User: The target is a spermine/spermidine acetyltransferase from the Terrabacteria group: MITLKNVDYDNFWEIIDLCVYENQRDFLTSNAVSLAQAKVQQECIPLAIYNDEKPIGFAMYGIDRKDGQYWIYRFMIDRRYQSKGFGRSSFKMLTELIKQDKKYNKILLGVHKESIVAIKLYRSFGFEFNGQVNGRDHIMELNY

The starting design is a 94-residue minibinder: REELSPEERTIYEFIKGFKEYKKLPDPRDLSNGAIAAGKFLSELGVDLSDVDPDSVFSMSREEAADIYDEFAEAAKEKDPDFYLIFKRLAERLR

The two are predicted to dock like this:
Amino acid sequence: MITLKNVDYDNFWEIIDLCVYENQRDFLTSNAVSLAQAKVQQECIPLAIYNDEKPIGFAMYGIDRKDGQYWIYRFMIDRRYQSKGFGRSSFKMLTELIKQDKKYNKILLGVHKESIVAIKLYRSFGFEFNGQVNGRDHIMELNY
Amino acid sequence: REELSPEERTIYEFIKGFKEYKKLPDPRDLSNGAIAAGKFLSELGVDLSDVDPDSVFSMSREEAADIYDEFAEAAKEKDPDFYLIFKRLAERLR
Repeated sequence: MITLKNVDYDNFWEIIDLCVYENQRDFLTSNAVSLAQAKVQQECIPLAIYNDEKPIGFAMYGIDRKDGQYWIYRFMIDRRYQSKGFGRSSFKMLTELIKQDKKYNKILLGVHKESIVAIKLYRSFGFEFNGQVNGRDHIMELNY
Repeated sequence: REELSPEERTIYEFIKGFKEYKKLPDPRDLSNGAIAAGKFLSELGVDLSDVDPDSVFSMSREEAADIYDEFAEAAKEKDPDFYLIFKRLAERLR
């Protein structure tokens, strides 16, 4: 069962140990760096992704200060748990968490064009490119 | 072509981010997380002005662990969570 938990004193050890495959690292920031980012950018909310009692991934999301919309800033599954359906289940839980805030009707994220597997996943949830580019990222959005 | 371990890549990102930060970056840009982390180190009082991030590729595990111990000492009274994170990262290198 996939659950989302705050990153806290008890679990940050396991979260900083999670990593993706080598060929994915160019598209992702390490989890320790993301946690440090959240220390200076309070809009960034880090989450631990669990399958039962085992941390398997990390996400970071929040209401962006510039456009006032929900963004998913980070989403990763540790390489040991990829290609097993956990990415789909975890992303579903994250989008459902954001959708609980009924004042909003949109979720945005950035993705590198070379992240083919991620793009396919996001499309399967209804995300589509909106034509915007931010640095190396192409922006996808889900309207609900 | 990365031959760095996850712990070595992480310290590389911290050092590089420290050298590049000028203002808080847009969190929408995945590549900018290190810049914000570098600002976090600056707020702890860490000074990496004389450190070349590329030196990580040639330093020993003990040398990299010593840098993490310096980060930990800077965090000790200001951010207990990051004190422990940096100590753990140093421990893994040794």

Where does it sit?

Model: Binder helices 1, 2 and 5 cover the target's helical surface around F12 to D17 and V33 to V40, plus loop residues R25 and S30. All structures and binding effects here are computed predictions rather than measurements.

User: Binder P27 touches target C44 and Y73, and binder R28 meets target D64, D67 and W71. True or false: P27M with R28I would favor binding.

Model: False; predicted binding is far worse. The mutant has no reliable pose, so the cause is unclear. The start remains the baseline, the best design so far and the parent of the next mutant.

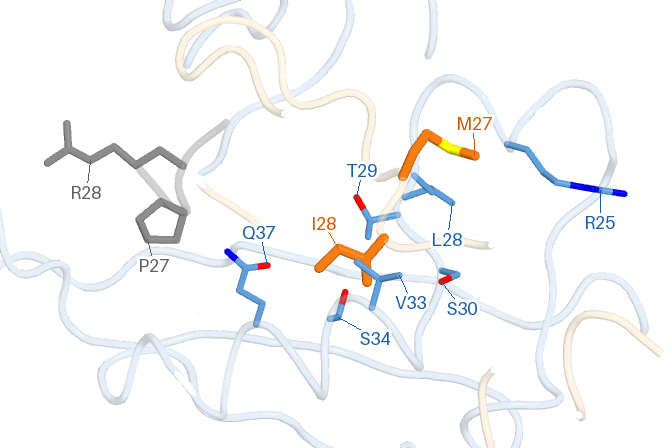
P27M and R28I laid onto the earlier pose near target T29, S30 and V33, with old side chains gray, new ones orange and target residues blue. Throughout, dashed lines are the polar contacts of just the one model drawn; only those that persist from model to model count as bonds in the text.

User: Binder D26 lies near target D64, and binder L84 against target F12 and W13. Could D26P with L84F weaken the interaction?

Model: Unlikely; it should strengthen it greatly, and this becomes the baseline. F84 keeps both aromatic partners, while P26 makes no lasting contact. Better aromatic packing or relief of charge repulsion could be responsible.

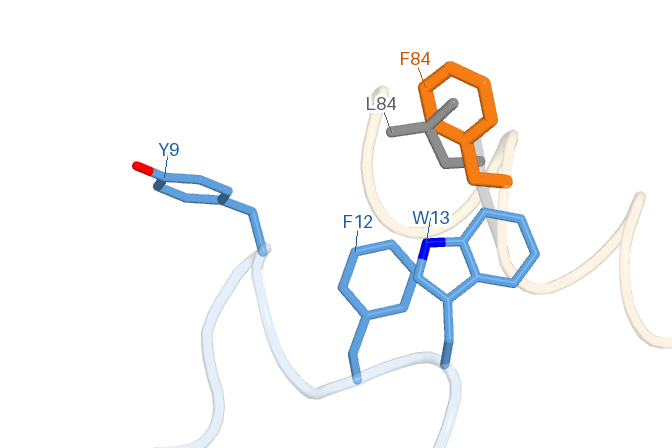
L84F beside target Y9, F12 and W13.

User: Binder E3 touches target E22, and binder F82 nestles against target L35, A36 and K39. Briefly: E3D plus F82Y, and binding?

Model: Predicted to impair it severely. D3 stays near E22, and Y82 hydrogen-bonds to the target backbone at A32 and A36. Other helix 5 contacts disappear, so accommodating the hydroxyl may disturb that helix.

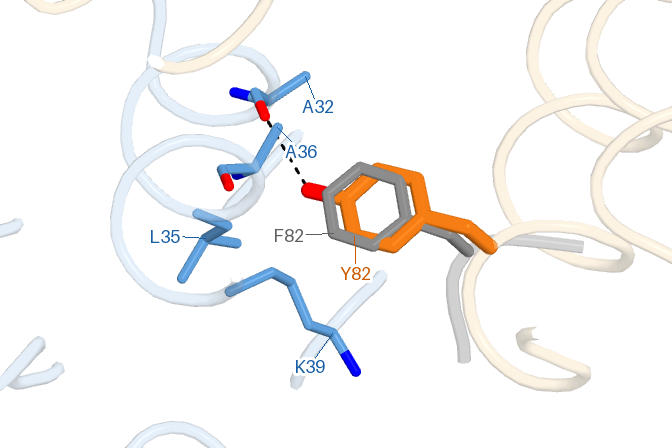
F82Y beside target A32, L35, A36 and K39.

User: Binder F40, in helix 2, covers target A36, K39 and V40, next to F82's patch. Does F40L with F82V bind better?

Model: No, it is predicted to bind far worse. No dependable pose emerges; shrinking both rings may leave too little hydrophobic contact.

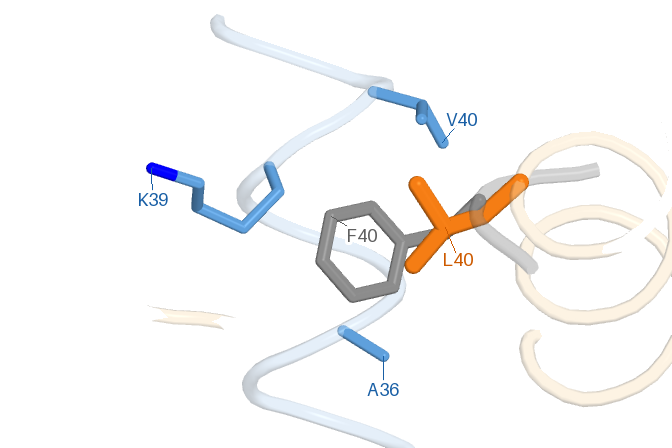
F40L beside target A36, K39 and V40.

User: Binder R9, in helix 1, touches target R25 and forms a salt bridge with target D26. What's the outcome of R9W with F40L?

Model: A large predicted reduction in binding. W9 retains only target R25, and L40 no longer reaches target K39. Either loss could matter.

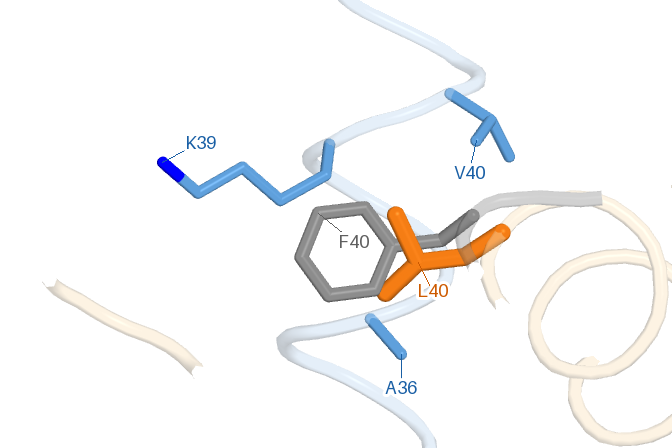
F40L near target A36, K39 and V40.

User: Binder E13 hydrogen-bonds to target S30 and touches V33; binder R88 meets target W13, I16 and D17. Could you check whether E13D with R88S makes a stronger partner?

Model: No, a much weaker one is expected. D13 loses the hydrogen bonds, and S88 keeps only target W13. Both side chains seem too short.

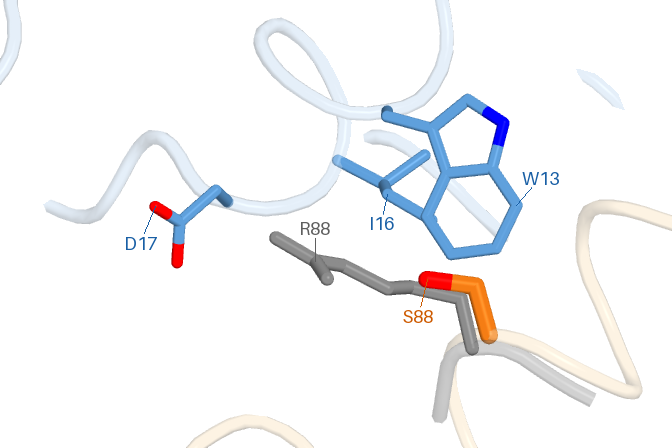
R88S beside target W13, I16 and D17.

User: Back to the binder residues on target R25 and V40. True or false: R9H with F40W would favor binding.

Model: False; predicted binding is about unchanged. H9 keeps target R25 without the salt bridge, and W40 retains F40's partners. A larger aromatic appears tolerable in this pairing.

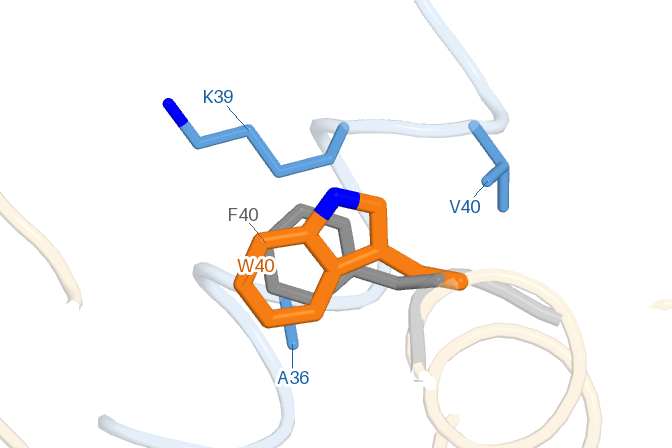
F40W beside target A36, K39 and V40.

User: Binder F14, in helix 1, rests on target V33 and shares target A36 with F82. Could F14L with F82L weaken the interaction?

Model: Yes, it is predicted to weaken it greatly. The mutant cannot be placed reliably; perhaps leucines cannot fill the space the rings occupied.

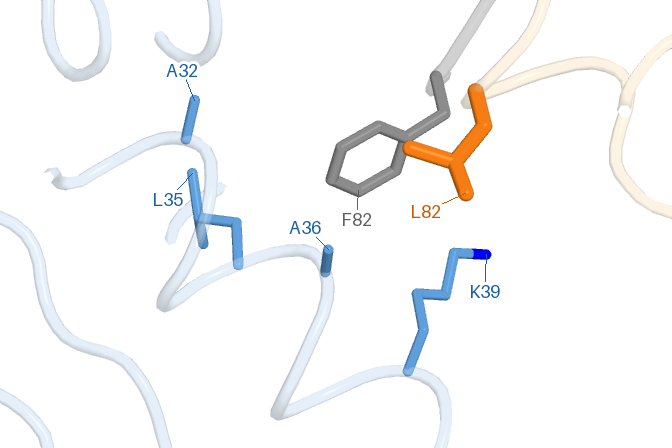
F82L beside target A32, L35, A36 and K39.

User: Binder loop residue L4 grazes target R25. Briefly: L4F plus F40M, and binding?

Model: Much impaired, by prediction. F4 gains a backbone hydrogen bond to target R25, but M40 loses target K39, as leucine did. This hints that position 40 needs a ring.

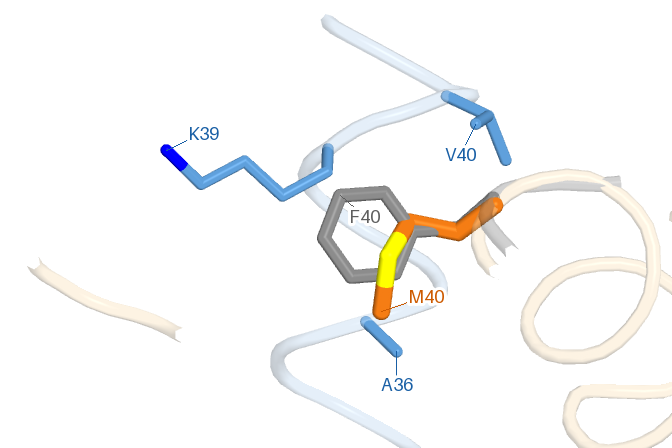
F40M beside target A36, K39 and V40.

User: Binder loop residue L30 meets target Q37 and Q41, and binder D81 skims target Y9, F12 and K39. Does L30M with D81A bind better?

Model: No, modelled binding stays about the same, so neither is kept. Both new residues only brush the target, suggesting peripheral positions.

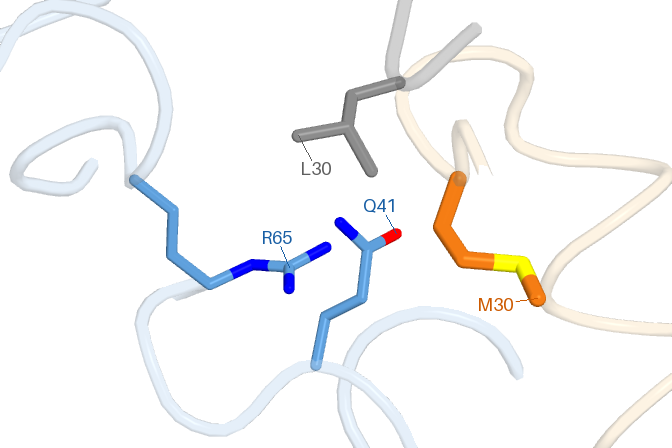
L30M near target Q41 and R65, with the old binder laid onto the new pose.

User: Binder T10 hydrogen-bonds to target S30, and binder K39 touches target V40. What's the outcome of T10D with K39F?

Model: A predicted reduction in binding. F39 keeps target V40 and D10 meets target V33, but binder positions 10 and 13 both lose their bonds to S30. A carboxylate one turn from E13 may disrupt that network.

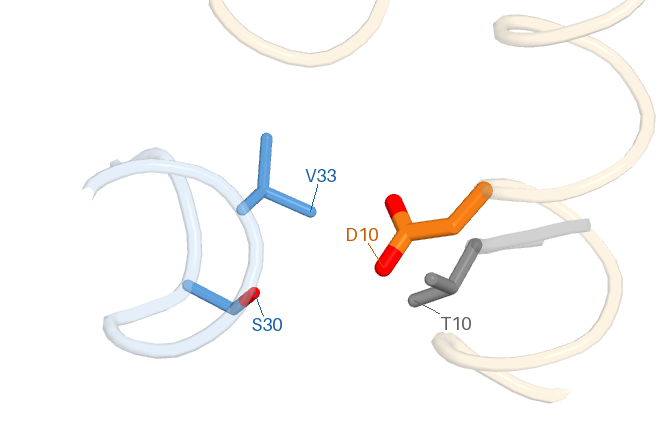
T10D near target S30 and V33, with the old binder laid onto the new pose.

User: Binder loop residue S31 lightly contacts target R74 and N134. Would S31K with F82V give the target a stronger partner?

Model: No, a far weaker one is predicted. The pose shifts, K31 grazes target R136, and V82 scarcely reaches target K39. Neighboring helix 5 contacts also go, suggesting that F82 helps seat this helix.

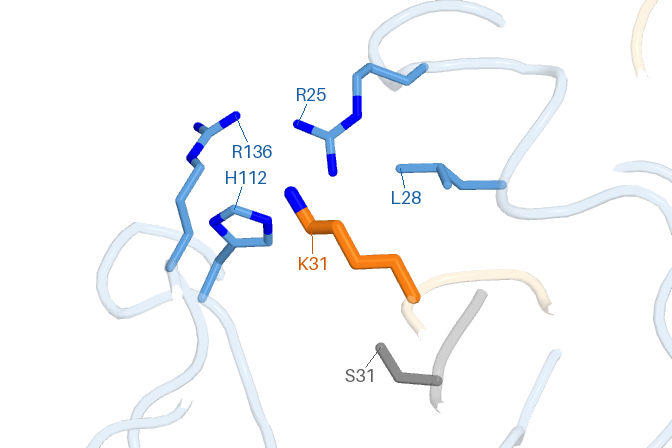
S31K near target R25, L28, H112 and R136, with the old binder laid onto the new pose.

User: Take the binder residues on target D26 and L35 again. True or false: R9Y with F82I would favor binding.

Model: False; it is expected to disfavor binding strongly. Y9 hydrogen-bonds to target R25 and D26, but I82 loses target L35 and A36. The new bonds apparently cannot replace that packing.

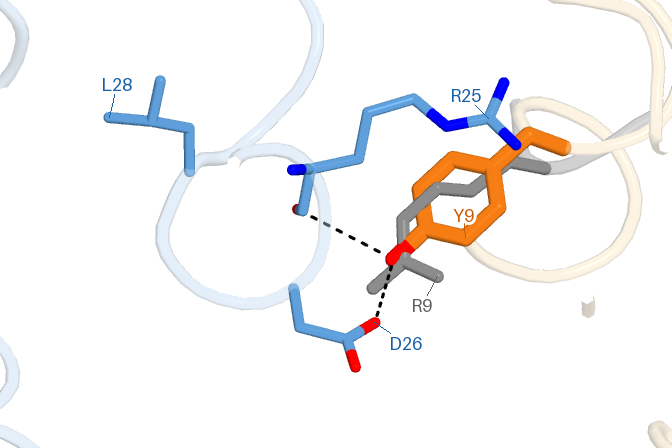
R9Y beside target R25, D26 and L28.

User: Binder E43 just reaches target V40, at the edge of F40's patch. Could F40W with E43W weaken the interaction?

Model: Yes, a sharp weakening is predicted. W40 keeps its partners, W43 finds no stable one, and binder K39 loses target V40. The earlier neutral F40W mutant casts suspicion on E43W, though R9H may have compensated there.

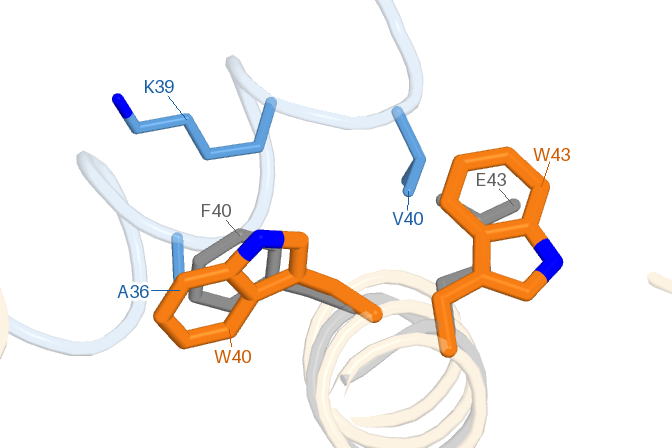
F40W and E43W beside target A36, K39 and V40.

User: Binder I85, in helix 5, sits against target F12 and I16. Briefly: F14L plus I85F, and binding?

Model: Predicted to impair it badly. No trustworthy pose is available to explain why, although both mutants carrying F14L share that result.

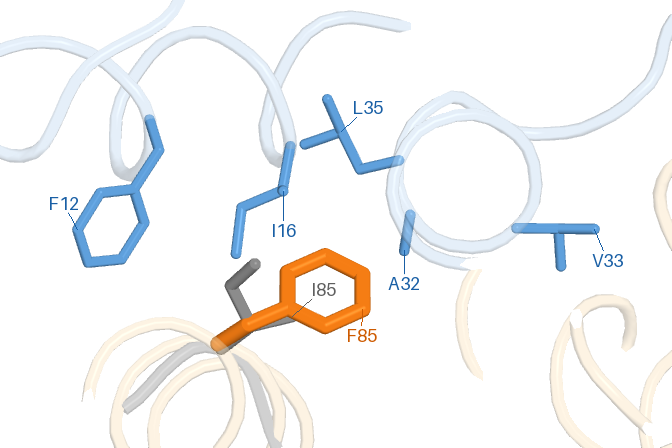
I85F laid onto the earlier pose near target F12, I16 and L35.

User: Binder K16 has no regular target contact, whereas R9 has target R25 and D26. Does R9A with K16V bind better?

Model: No, it is predicted to bind worse. A9 hardly reaches target R25, and V16 makes no lasting contact. Lost packing, or valine's poor fit to a helix, may contribute.

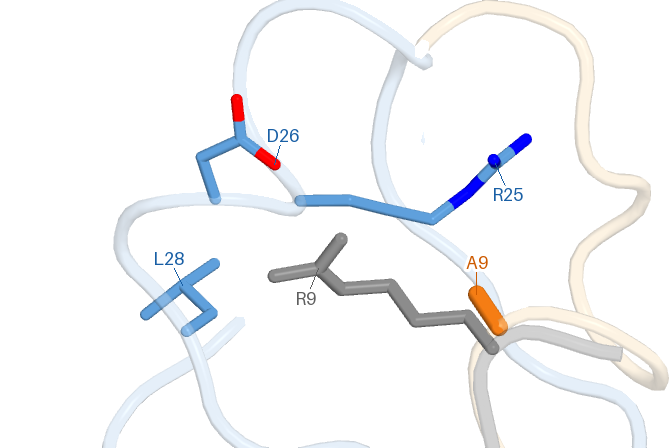
R9A beside target R25, D26 and L28.

User: Binder R9 and E13 both contact the target stretch from R25 to S30. What's the outcome of R9V with E13I?

Model: A large reduction in computed binding. V9 disengages, and I13 keeps only target V33. Nonpolar side chains probably leave this polar patch without partners.

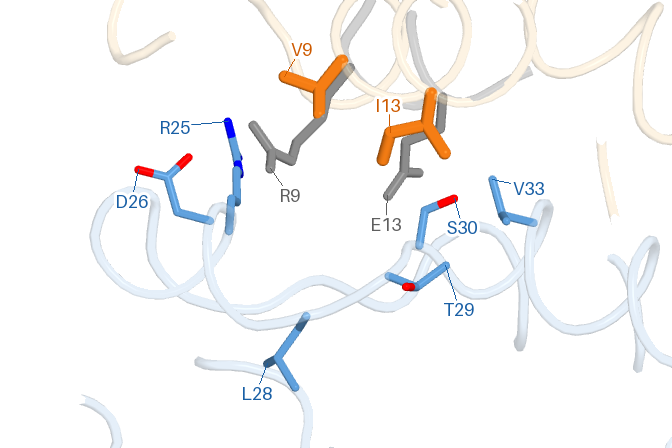
R9V and E13I beside target R25, D26, S30 and V33.

User: Binder E13 bonds to target S30, and binder R88 pairs with target D17. Could you check whether E13Q with R88H makes a stronger partner?

Model: Yes, a stronger one is predicted, and it becomes the baseline. Q13 hydrogen-bonds to the target backbone at L28 and S30. H88 rests on target W13 and hydrogen-bonds to D17, while binder L89 gains target I16. Glutamine can donate to backbone carbonyls, unlike charged glutamate, but either mutation could supply the gain.

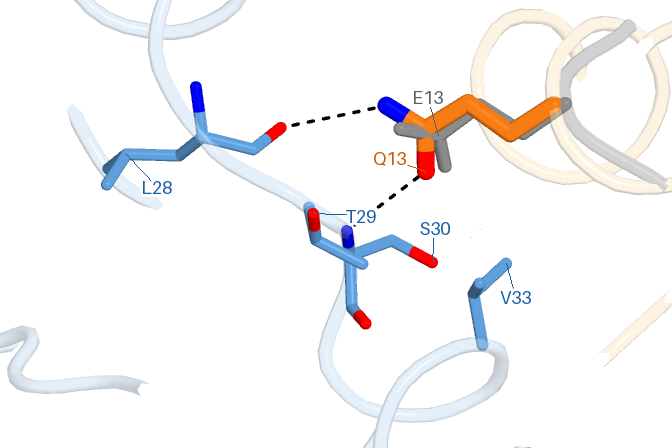
E13Q beside target L28, T29, S30 and V33.

User: Binder F14 lies on target V33 and A36, and binder D29 forms a salt bridge with target K66. True or false: F14W with D29Y would favor binding.

Model: False; predicted binding is far worse. W14 keeps its partners, and Y29 trades the salt bridge for packing against target N134. Binder P6, R9 and T10 lose contacts, so the bulkier ring may displace helix 1.

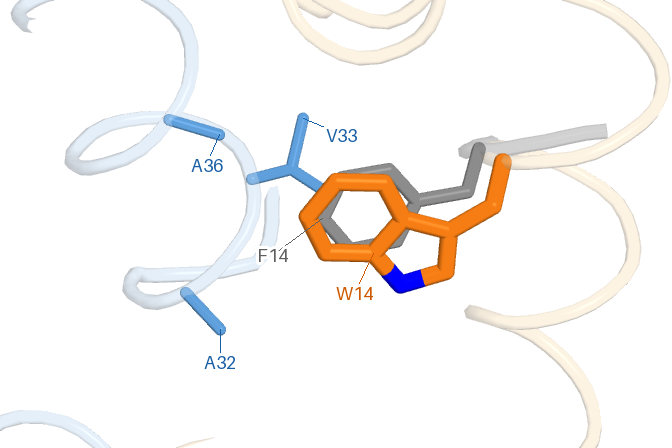
F14W beside target A32, V33 and A36.

User: Which design ranks best overall?

Model: The one carrying E13Q, D26P, L84F and R88H, predicted to bind far better than the start: REELSPEERTIYQFIKGFKEYKKLPPPRDLSNGAIAAGKFLSELGVDLSDVDPDSVFSMSREEAADIYDEFAEAAKEKDPDFYFIFKHLAERLR

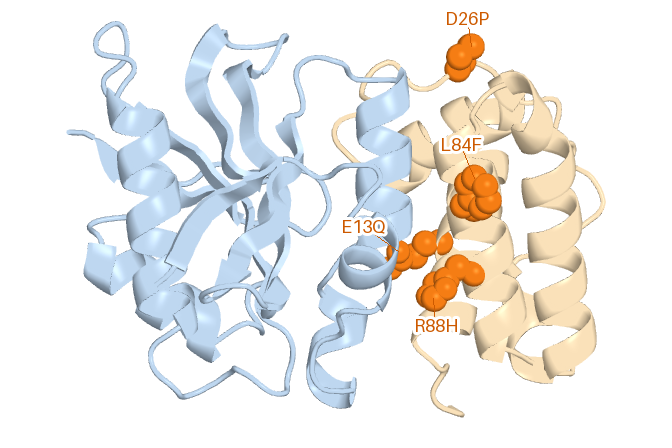
The final complex, with the target pale blue, the binder pale orange and side chains that differ from the start as orange spheres.

User: What does this target want from a binder?

Model: Since mutations come in pairs, individual preferences are inferences. The predictions favor an aromatic core of binder F14, F40 and F82 over target V33, L35, A36, K39 and V40. Beside it, they favor hydrophobic binder F84, I85 and L89 against target F12 and I16, with binder H88 reaching target W13 and D17.

Around that core, they favor hydrogen bonds from binder T10 and Q13 to the target loop at S30, and a side chain at position 9 long enough to reach target R25. The best design also pairs binder D29, D79 and R92 with the opposite charges of target K66, K39 and D17.

They argue against aliphatic replacements at binder positions 14, 40 and 82, tyrosine at 82, tryptophan at 14 or 43, aspartate at 10, and short or nonpolar residues at 13. A new peripheral hydrogen bond is not expected to make up for lost core packing.